User: What surface of the bacterial protein RlpA, a probable endolytic peptidoglycan transglycosylase, does this minibinder cover?

Target: MLQRPSDIAAPIETPAQPTTKNTPATPAKLPQTGQASWYGAQHQGKQTASGTIYDQAGLTAAHPSLPFGSRVKVTNLANGKSVEVEITDRGPFAENRIIDLSQAAAKALDMIDSGTATVRLELPSGQ

Starting binder: QTALERFLKYVKEMGLQAEEILEYYKETYKYLINNIGGYIPGYTEKDYEEMEELAIELKEYIEELEQ

The two are predicted to dock like this:
Amino acid sequence: MLQRPSDIAAPIETPAQPTTKNTPATPAKLPQTGQASWYGAQHQGKQTASGTIYDQAGLTAAHPSLPFGSRVKVTNLANGKSVEVEITDRGPFAENRIIDLSQAAAKALDMIDSGTATVRLELPSGQ
Amino acid sequence: QTALERFLKYVKEMGLQAEEILEYYKETYKYLINNIGGYIPGYTEKDYEEMEELAIELKEYIEELEQ
Repeated sequence: MLQRPSDIAAPIETPAQPTTKNTPATPAKLPQTGQASWYGAQHQGKQTASGTIYDQAGLTAAHPSLPFGSRVKVTNLANGKSVEVEITDRGPFAENRIIDLSQAAAKALDMIDSGTATVRLELPSGQ
Repeated sequence: QTALERFLKYVKEMGLQAEEILEYYKETYKYLINNIGGYIPGYTEKDYEEMEELAIELKEYIEELEQ
């Protein structure tokens, strides 16, 4: 996650002031509550933003800001079911969405038929 | 306000380091392109239109930054 014109946090006449920090993207604050959806089958085999290949049988998700490789517990608030996923992709960037789940994760949460669910994202137990 | 302008405001609020920002834009572009031809239950036609608009604008913006 490193590179360099900085123009970026703000459009500035000059590139933004360089920083000396080597810190990866700032993690989102957890816990987080919002709407989840899931990837349909036509996504199978496409390369994710992290460079992995999306496999609908894997327990993975897209999140707009958590570092790739982060582990997140996702709880469906309608039924109390939970699943742990690995963040491998960026997004969603649609209003009122906080996470797009793999098909396997959505199935584990019993949300395939509804298409969406209100979920809570939190750090998994036992880091 | 354009799709790009809304996105850039979101990125500013993330507080990324300057050296991380271009890579974040490229990651986001990859996500957008991979998902525009896909299906995400609950997404409306307007959601897809905004994704397409952002993808076009973000690609152009990345190209400007890399010139």

Model: It covers mostly loops, including the target's Pro64, Arg90 and Phe93, and reaches His43 in a helix and Asp100 in a strand. All complexes here are computed models, so the binding outcomes are predictions too.

User: How does a candidate with the binder mutations Glu20→Ile and Gly42→Asp fare?

Model: It scores below the start, with no reliable placement. Originally, Glu20 in helix 2 rests against target Pro24, and the Gly42 backbone hydrogen-bonds to target Arg97. That loop may need glycine's flexibility, but either mutation could be responsible.

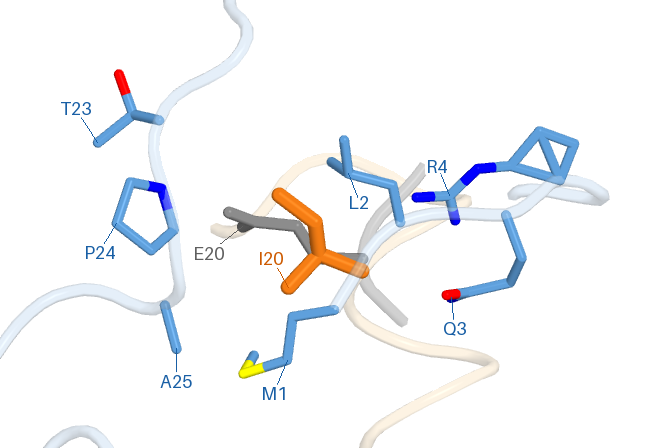
Glu20→Ile overlaid on the earlier pose, with the old side chain gray, the new one orange, and target residues, including Pro24, blue. Dashes in these pictures mark polar contacts in a single prediction; the text follows the consensus of the predictions, so the two can differ.

User: What about Gly37→Tyr with Leu65→Met?

Model: The pair is expected to hurt, and its pose is uncertain. Loop residue Gly37 only grazes target Gln42 and Lys46, while Leu65 in helix 3 has no lasting contact. Perhaps the loop cannot accommodate a ring.

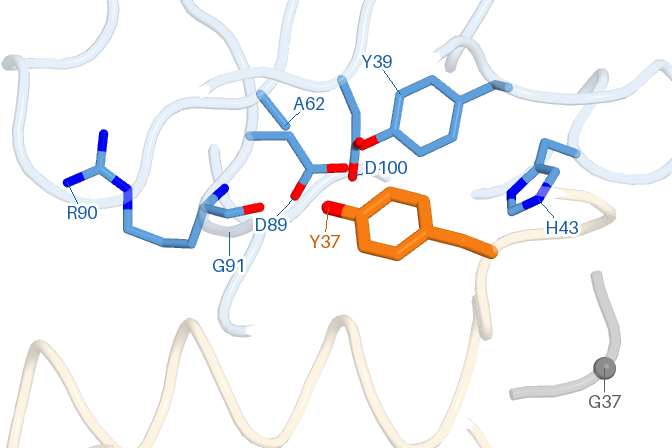
Gly37→Tyr overlaid on the earlier pose, with target Tyr39, His43 and Asp100.

User: And Glu27→Phe with Tyr61→His?

Model: The modelled interface deteriorates, leaving no dependable pose. Glu27 in helix 2 touches target Phe68 and forms a salt bridge with Arg90, which phenylalanine cannot do. Binder Tyr61 in helix 3 lacks steady contact, though its replacement may contribute.

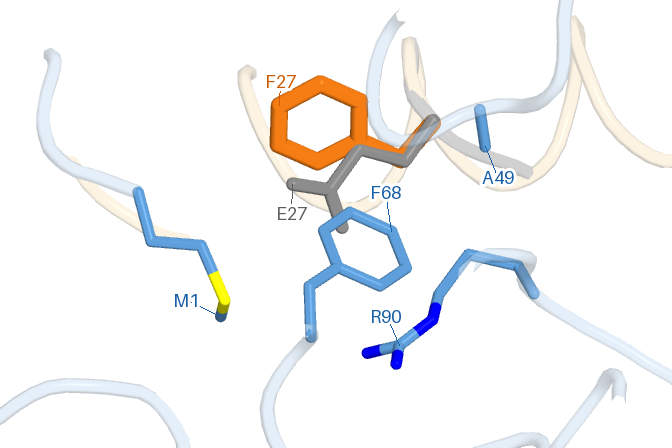
Glu27→Phe overlaid on the earlier pose, with target Phe68 and Arg90.

User: What does Tyr39→Trp do alone?

Model: It scores about level with the start, which remains the current lead. The loop keeps its backbone bond to target Gly40, while another moves from His43 to Gln42. The binder shifts, and its Leu16 leaves target Ala25. The larger ring brings no apparent benefit.

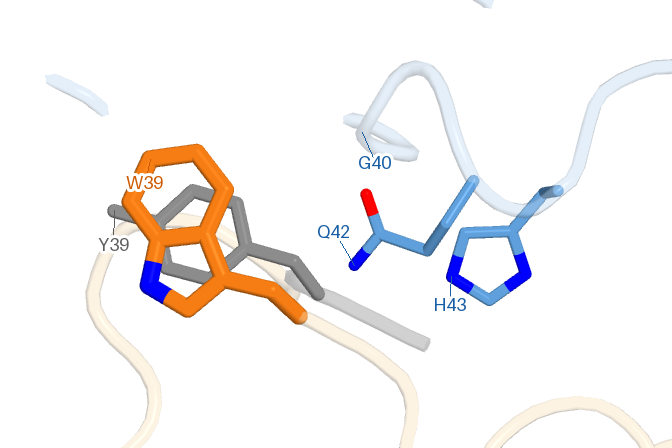
Tyr39→Trp with target Gly40, Gln42 and His43.

User: How about Glu19→Ile and Leu22→Phe?

Model: They are predicted to weaken binding, and the binder cannot be placed confidently. Neither original helix 2 residue steadily touches the target, so contacts don't explain this.

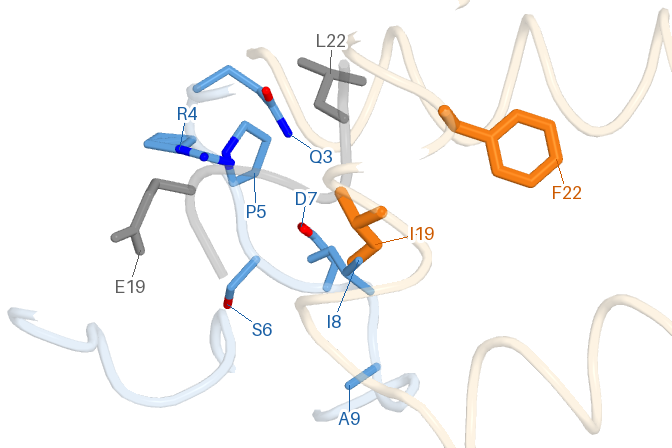
Glu19→Ile and Leu22→Phe overlaid on the earlier pose, with target Gln3 through Ala9.

User: What happens with Tyr39→Pro and Glu50→His?

Model: The modelled interface improves greatly, making this the current lead. Pro39 lies against target Gln42 and bonds to it through the backbone, replacing Tyr39's bonds to Gly40 and His43. Position 50 in helix 3 has no steady contact either way.

The pose shifts: binder Ala3 and Arg6 reach target Phe93, binder Tyr31 trades Phe93 for Ala62, and binder Leu16 leaves Ala25. Proline may stiffen the loop favorably, but its effect isn't isolated.

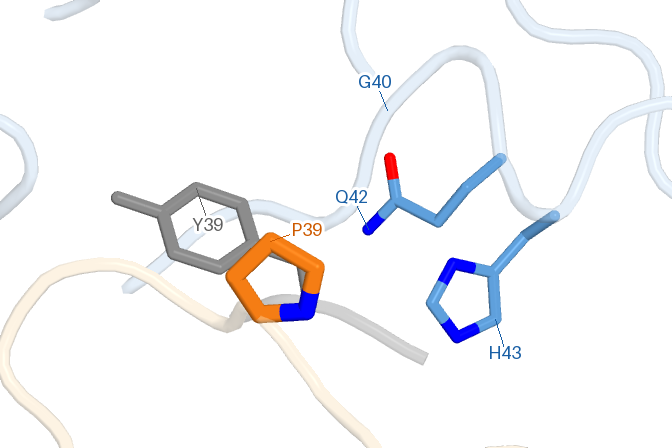
Tyr39→Pro with target Gly40, Gln42 and His43.

User: On that background, what do Tyr29→Leu and Ile40→Met do?

Model: They are expected to help, and both carry forward. Ile40 only brushes target Ser37, Trp38 and Asp100, whereas the flexible Met40 settles against target Tyr39. Binder Asn35 also meets that ring, and the Gly38 backbone bonds to target Gln42. Target Phe93 regains binder Tyr31 but loses Leu54. Better loop packing is plausible, although position 29, off the interface in helix 2, could matter too.

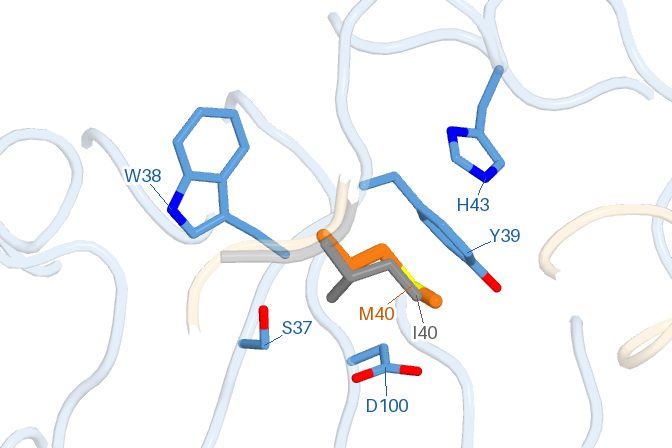
Ile40→Met with target Trp38, Tyr39 and Asp100.

User: What about Tyr10→Glu and Gly38→Tyr?

Model: This candidate scores below the current lead. In helix 1, Glu10 loses the ring's contacts with target Pro64 and Phe93, a nonpolar patch probably unsuited to a charge. In the shifted pose, Tyr38 touches target Gln42, His43 and Lys46 but lacks glycine's backbone bond.

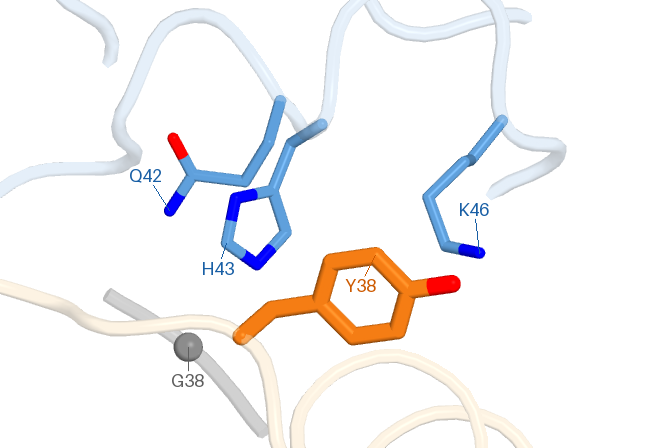
Gly38→Tyr with target Gln42, His43 and Lys46.

User: And Gln1→Asn with Gly38→Ser?

Model: Binding is predicted to weaken. The binder's first residue loses its backbone bond to target Glu95. Ser38 touches target Gln42 and His43 but, like tyrosine, gives up the bond to Gln42. Glycine may suit this loop best, though neither replacement appears alone.

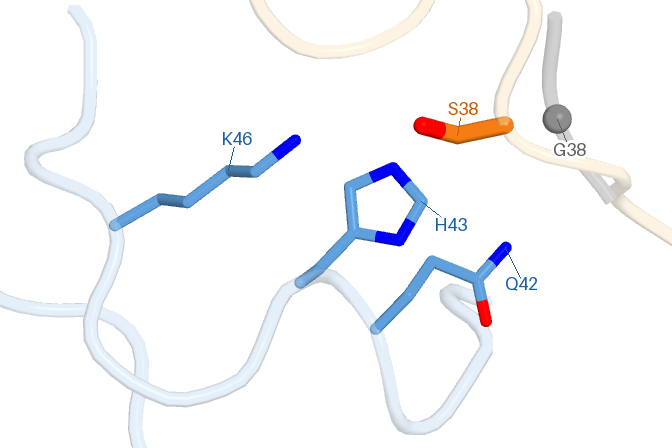
Gly38→Ser with target Gln42, His43 and Lys46.

User: How do Met14→Phe and Tyr61→Met fare?

Model: The modelled interface deteriorates sharply. Position 14 in helix 1 still touches target Ser65, while position 61 loses the contact it has with target Leu2 in the current lead. The binder moves, separating its Asn35 from target Tyr39. These changes don't readily explain so large a drop.

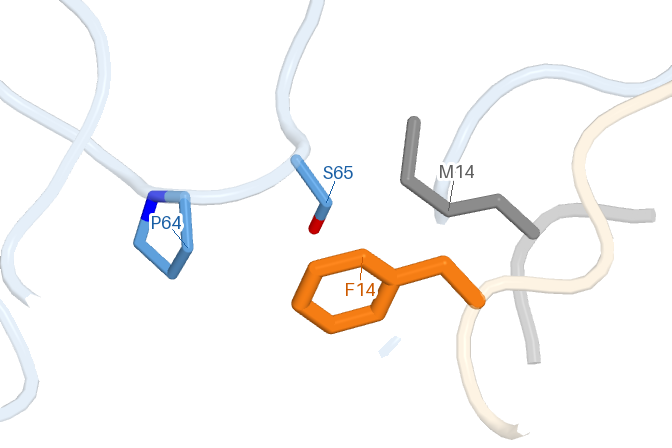
Met14→Phe with target Pro64 and Ser65.

User: What comes of Gln17→Tyr with Tyr43→Trp?

Model: It scores far below the current lead. Loop residue Tyr43 touches target Ser37, Ala94 and Arg97 and hydrogen-bonds to Asp100; tryptophan keeps only Arg97. The pose shifts, and previously unengaged loop position 17 bonds to the backbone of target Thr20, Lys21 and Asn22, apparently without compensating.

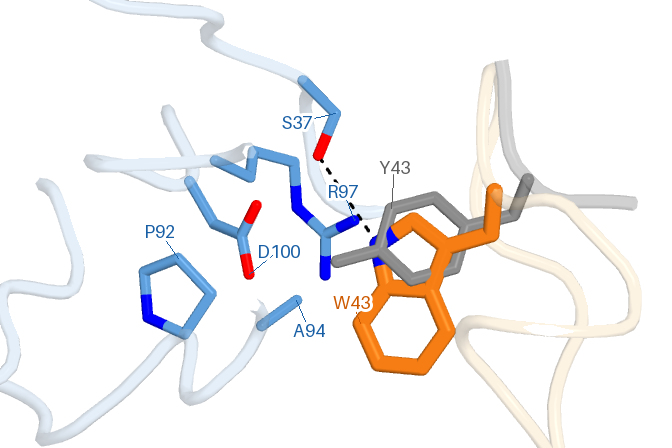
Tyr43→Trp with target Ser37, Ala94, Arg97 and Asp100.

User: What about Ala3→Phe and Glu27→Arg?

Model: They are expected to hurt badly. Position 3 in helix 1 still touches target Phe93. Arg27 keeps target Phe68 and bonds to the Ala49 backbone, but loses Arg90, while binder Met40 leaves target Tyr39 as the pose changes. Repulsion between the arginines is a possible cause.

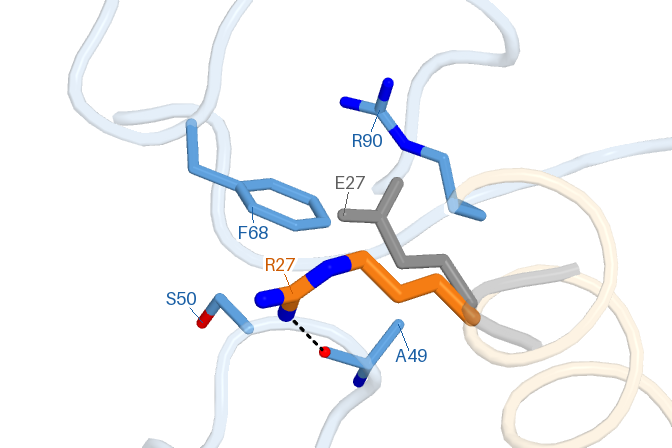
Glu27→Arg with target Ala49, Phe68 and Arg90.

User: And Tyr31→Gln with Asn34→Ile?

Model: Predicted binding weakens greatly, with no trustworthy pose. Both sit in helix 2. Tyr31 nestles against target Ala62 and Arg90 through Phe93 and hydrogen-bonds to Asp100, while Asn34 bonds to target His43, Lys46 and Gln47. Glutamine lacks the ring and isoleucine the amide, so either loss could matter.

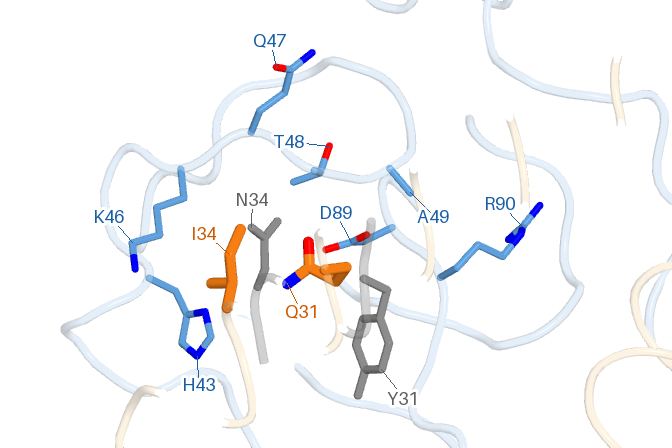
Tyr31→Gln and Asn34→Ile with target Lys46, Gln47 and Arg90.

User: How about Phe7→Lys and Met40→Thr?

Model: This candidate falls far below the current lead, and its placement is unresolved. Phe7 in helix 1 rests on target Phe93, and Met40 on target Tyr39. Charged lysine and short threonine probably cover those rings poorly.

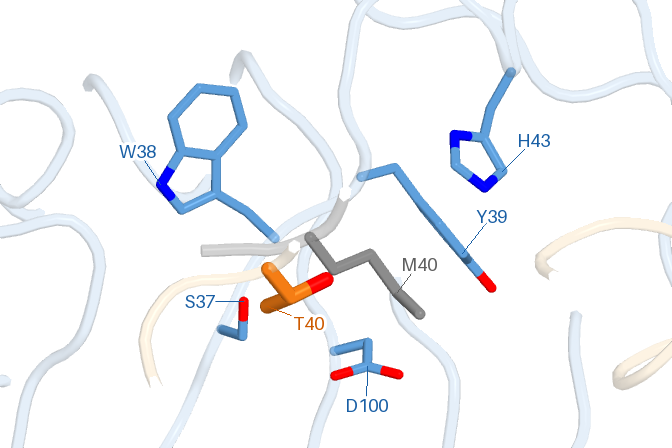
Met40→Thr overlaid on the earlier pose, with target Trp38 and Tyr39.

User: What does Tyr43→Trp do by itself?

Model: The modelled interface deteriorates severely, so this mutation alone suffices for a large loss. Tryptophan merely skims target Ser37, Arg97 and Asp100, without tyrosine's hydrogen bond. The binder shifts, and its Pro41 loses a backbone bond to target Ser37, although its Asp47 gains a salt bridge to Arg97. The site seems to favor tyrosine's size and hydroxyl.

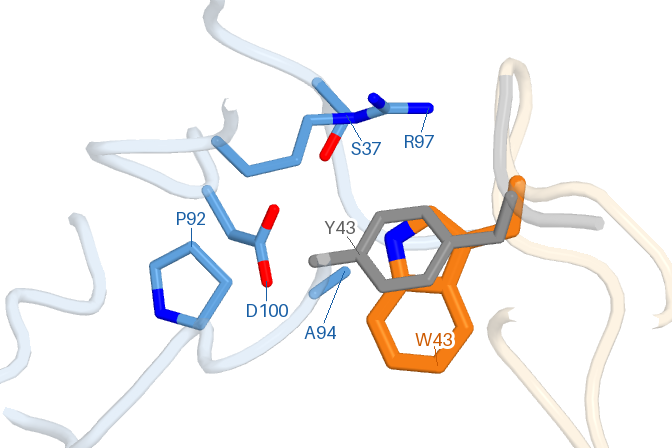
Tyr43→Trp with target Ser37, Arg97 and Asp100.

User: And Tyr10→Phe?

Model: It is predicted to strengthen binding and becomes the current lead. Phe10 keeps target Pro64 and Phe93 and adds Thr23, Pro24, Thr26, Pro27 and Ser65. Removing the hydroxyl may let these loops enclose the ring. The gain comes despite binder Glu27 losing its salt bridge to target Arg90 in the shifted pose.

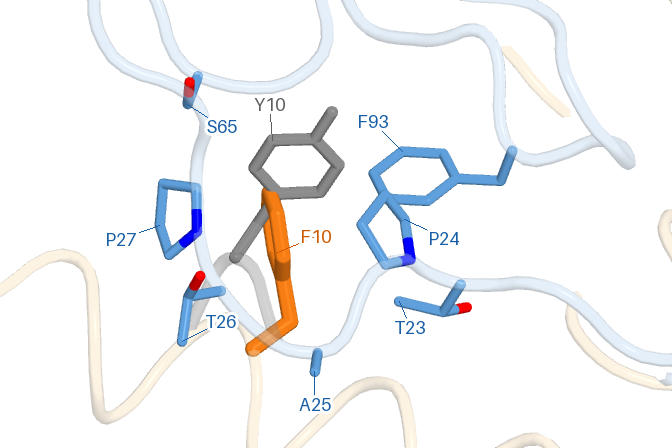
Tyr10→Phe, with the old binder overlaid on the new pose, beside target Pro24, Pro27, Ser65 and Phe93.

User: Which design is best overall?

Model: That candidate, which scores far above the start with a confidently predicted interface. It carries Tyr10→Phe, Tyr29→Leu, Tyr39→Pro, Ile40→Met and Glu50→His.

Final binder: QTALERFLKFVKEMGLQAEEILEYYKETLKYLINNIGGPMPGYTEKDYEHMEELAIELKEYIEELEQ

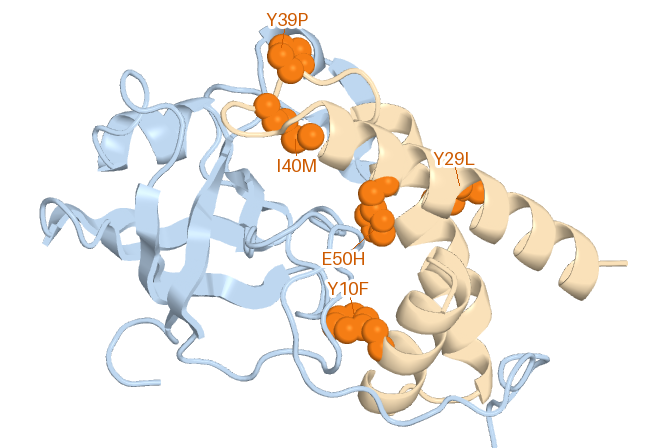
The final complex, with the target pale blue, the binder pale orange and mutated side chains as orange spheres.

User: What does this target want from a binder?

Model: Most directly, the predictions favor binder Phe10 among the target's prolines and Phe93, and binder Tyr43 bonded to target Asp100. Paired mutations also suggest keeping Phe7 against target Phe93, Tyr31 reaching target Asp100, and polar Asn34 beside target Lys46 and Gln47. In the binder's loop, they lean toward Pro39, Met40 and glycines at 37, 38 and 42. Near target Arg90, they favor Glu27, although its salt bridge appears dispensable.

They argue against tryptophan at binder position 43 and, less directly, against charges at 7 or 10, phenylalanine at 14 or 27, arginine at 27, and threonine at 40.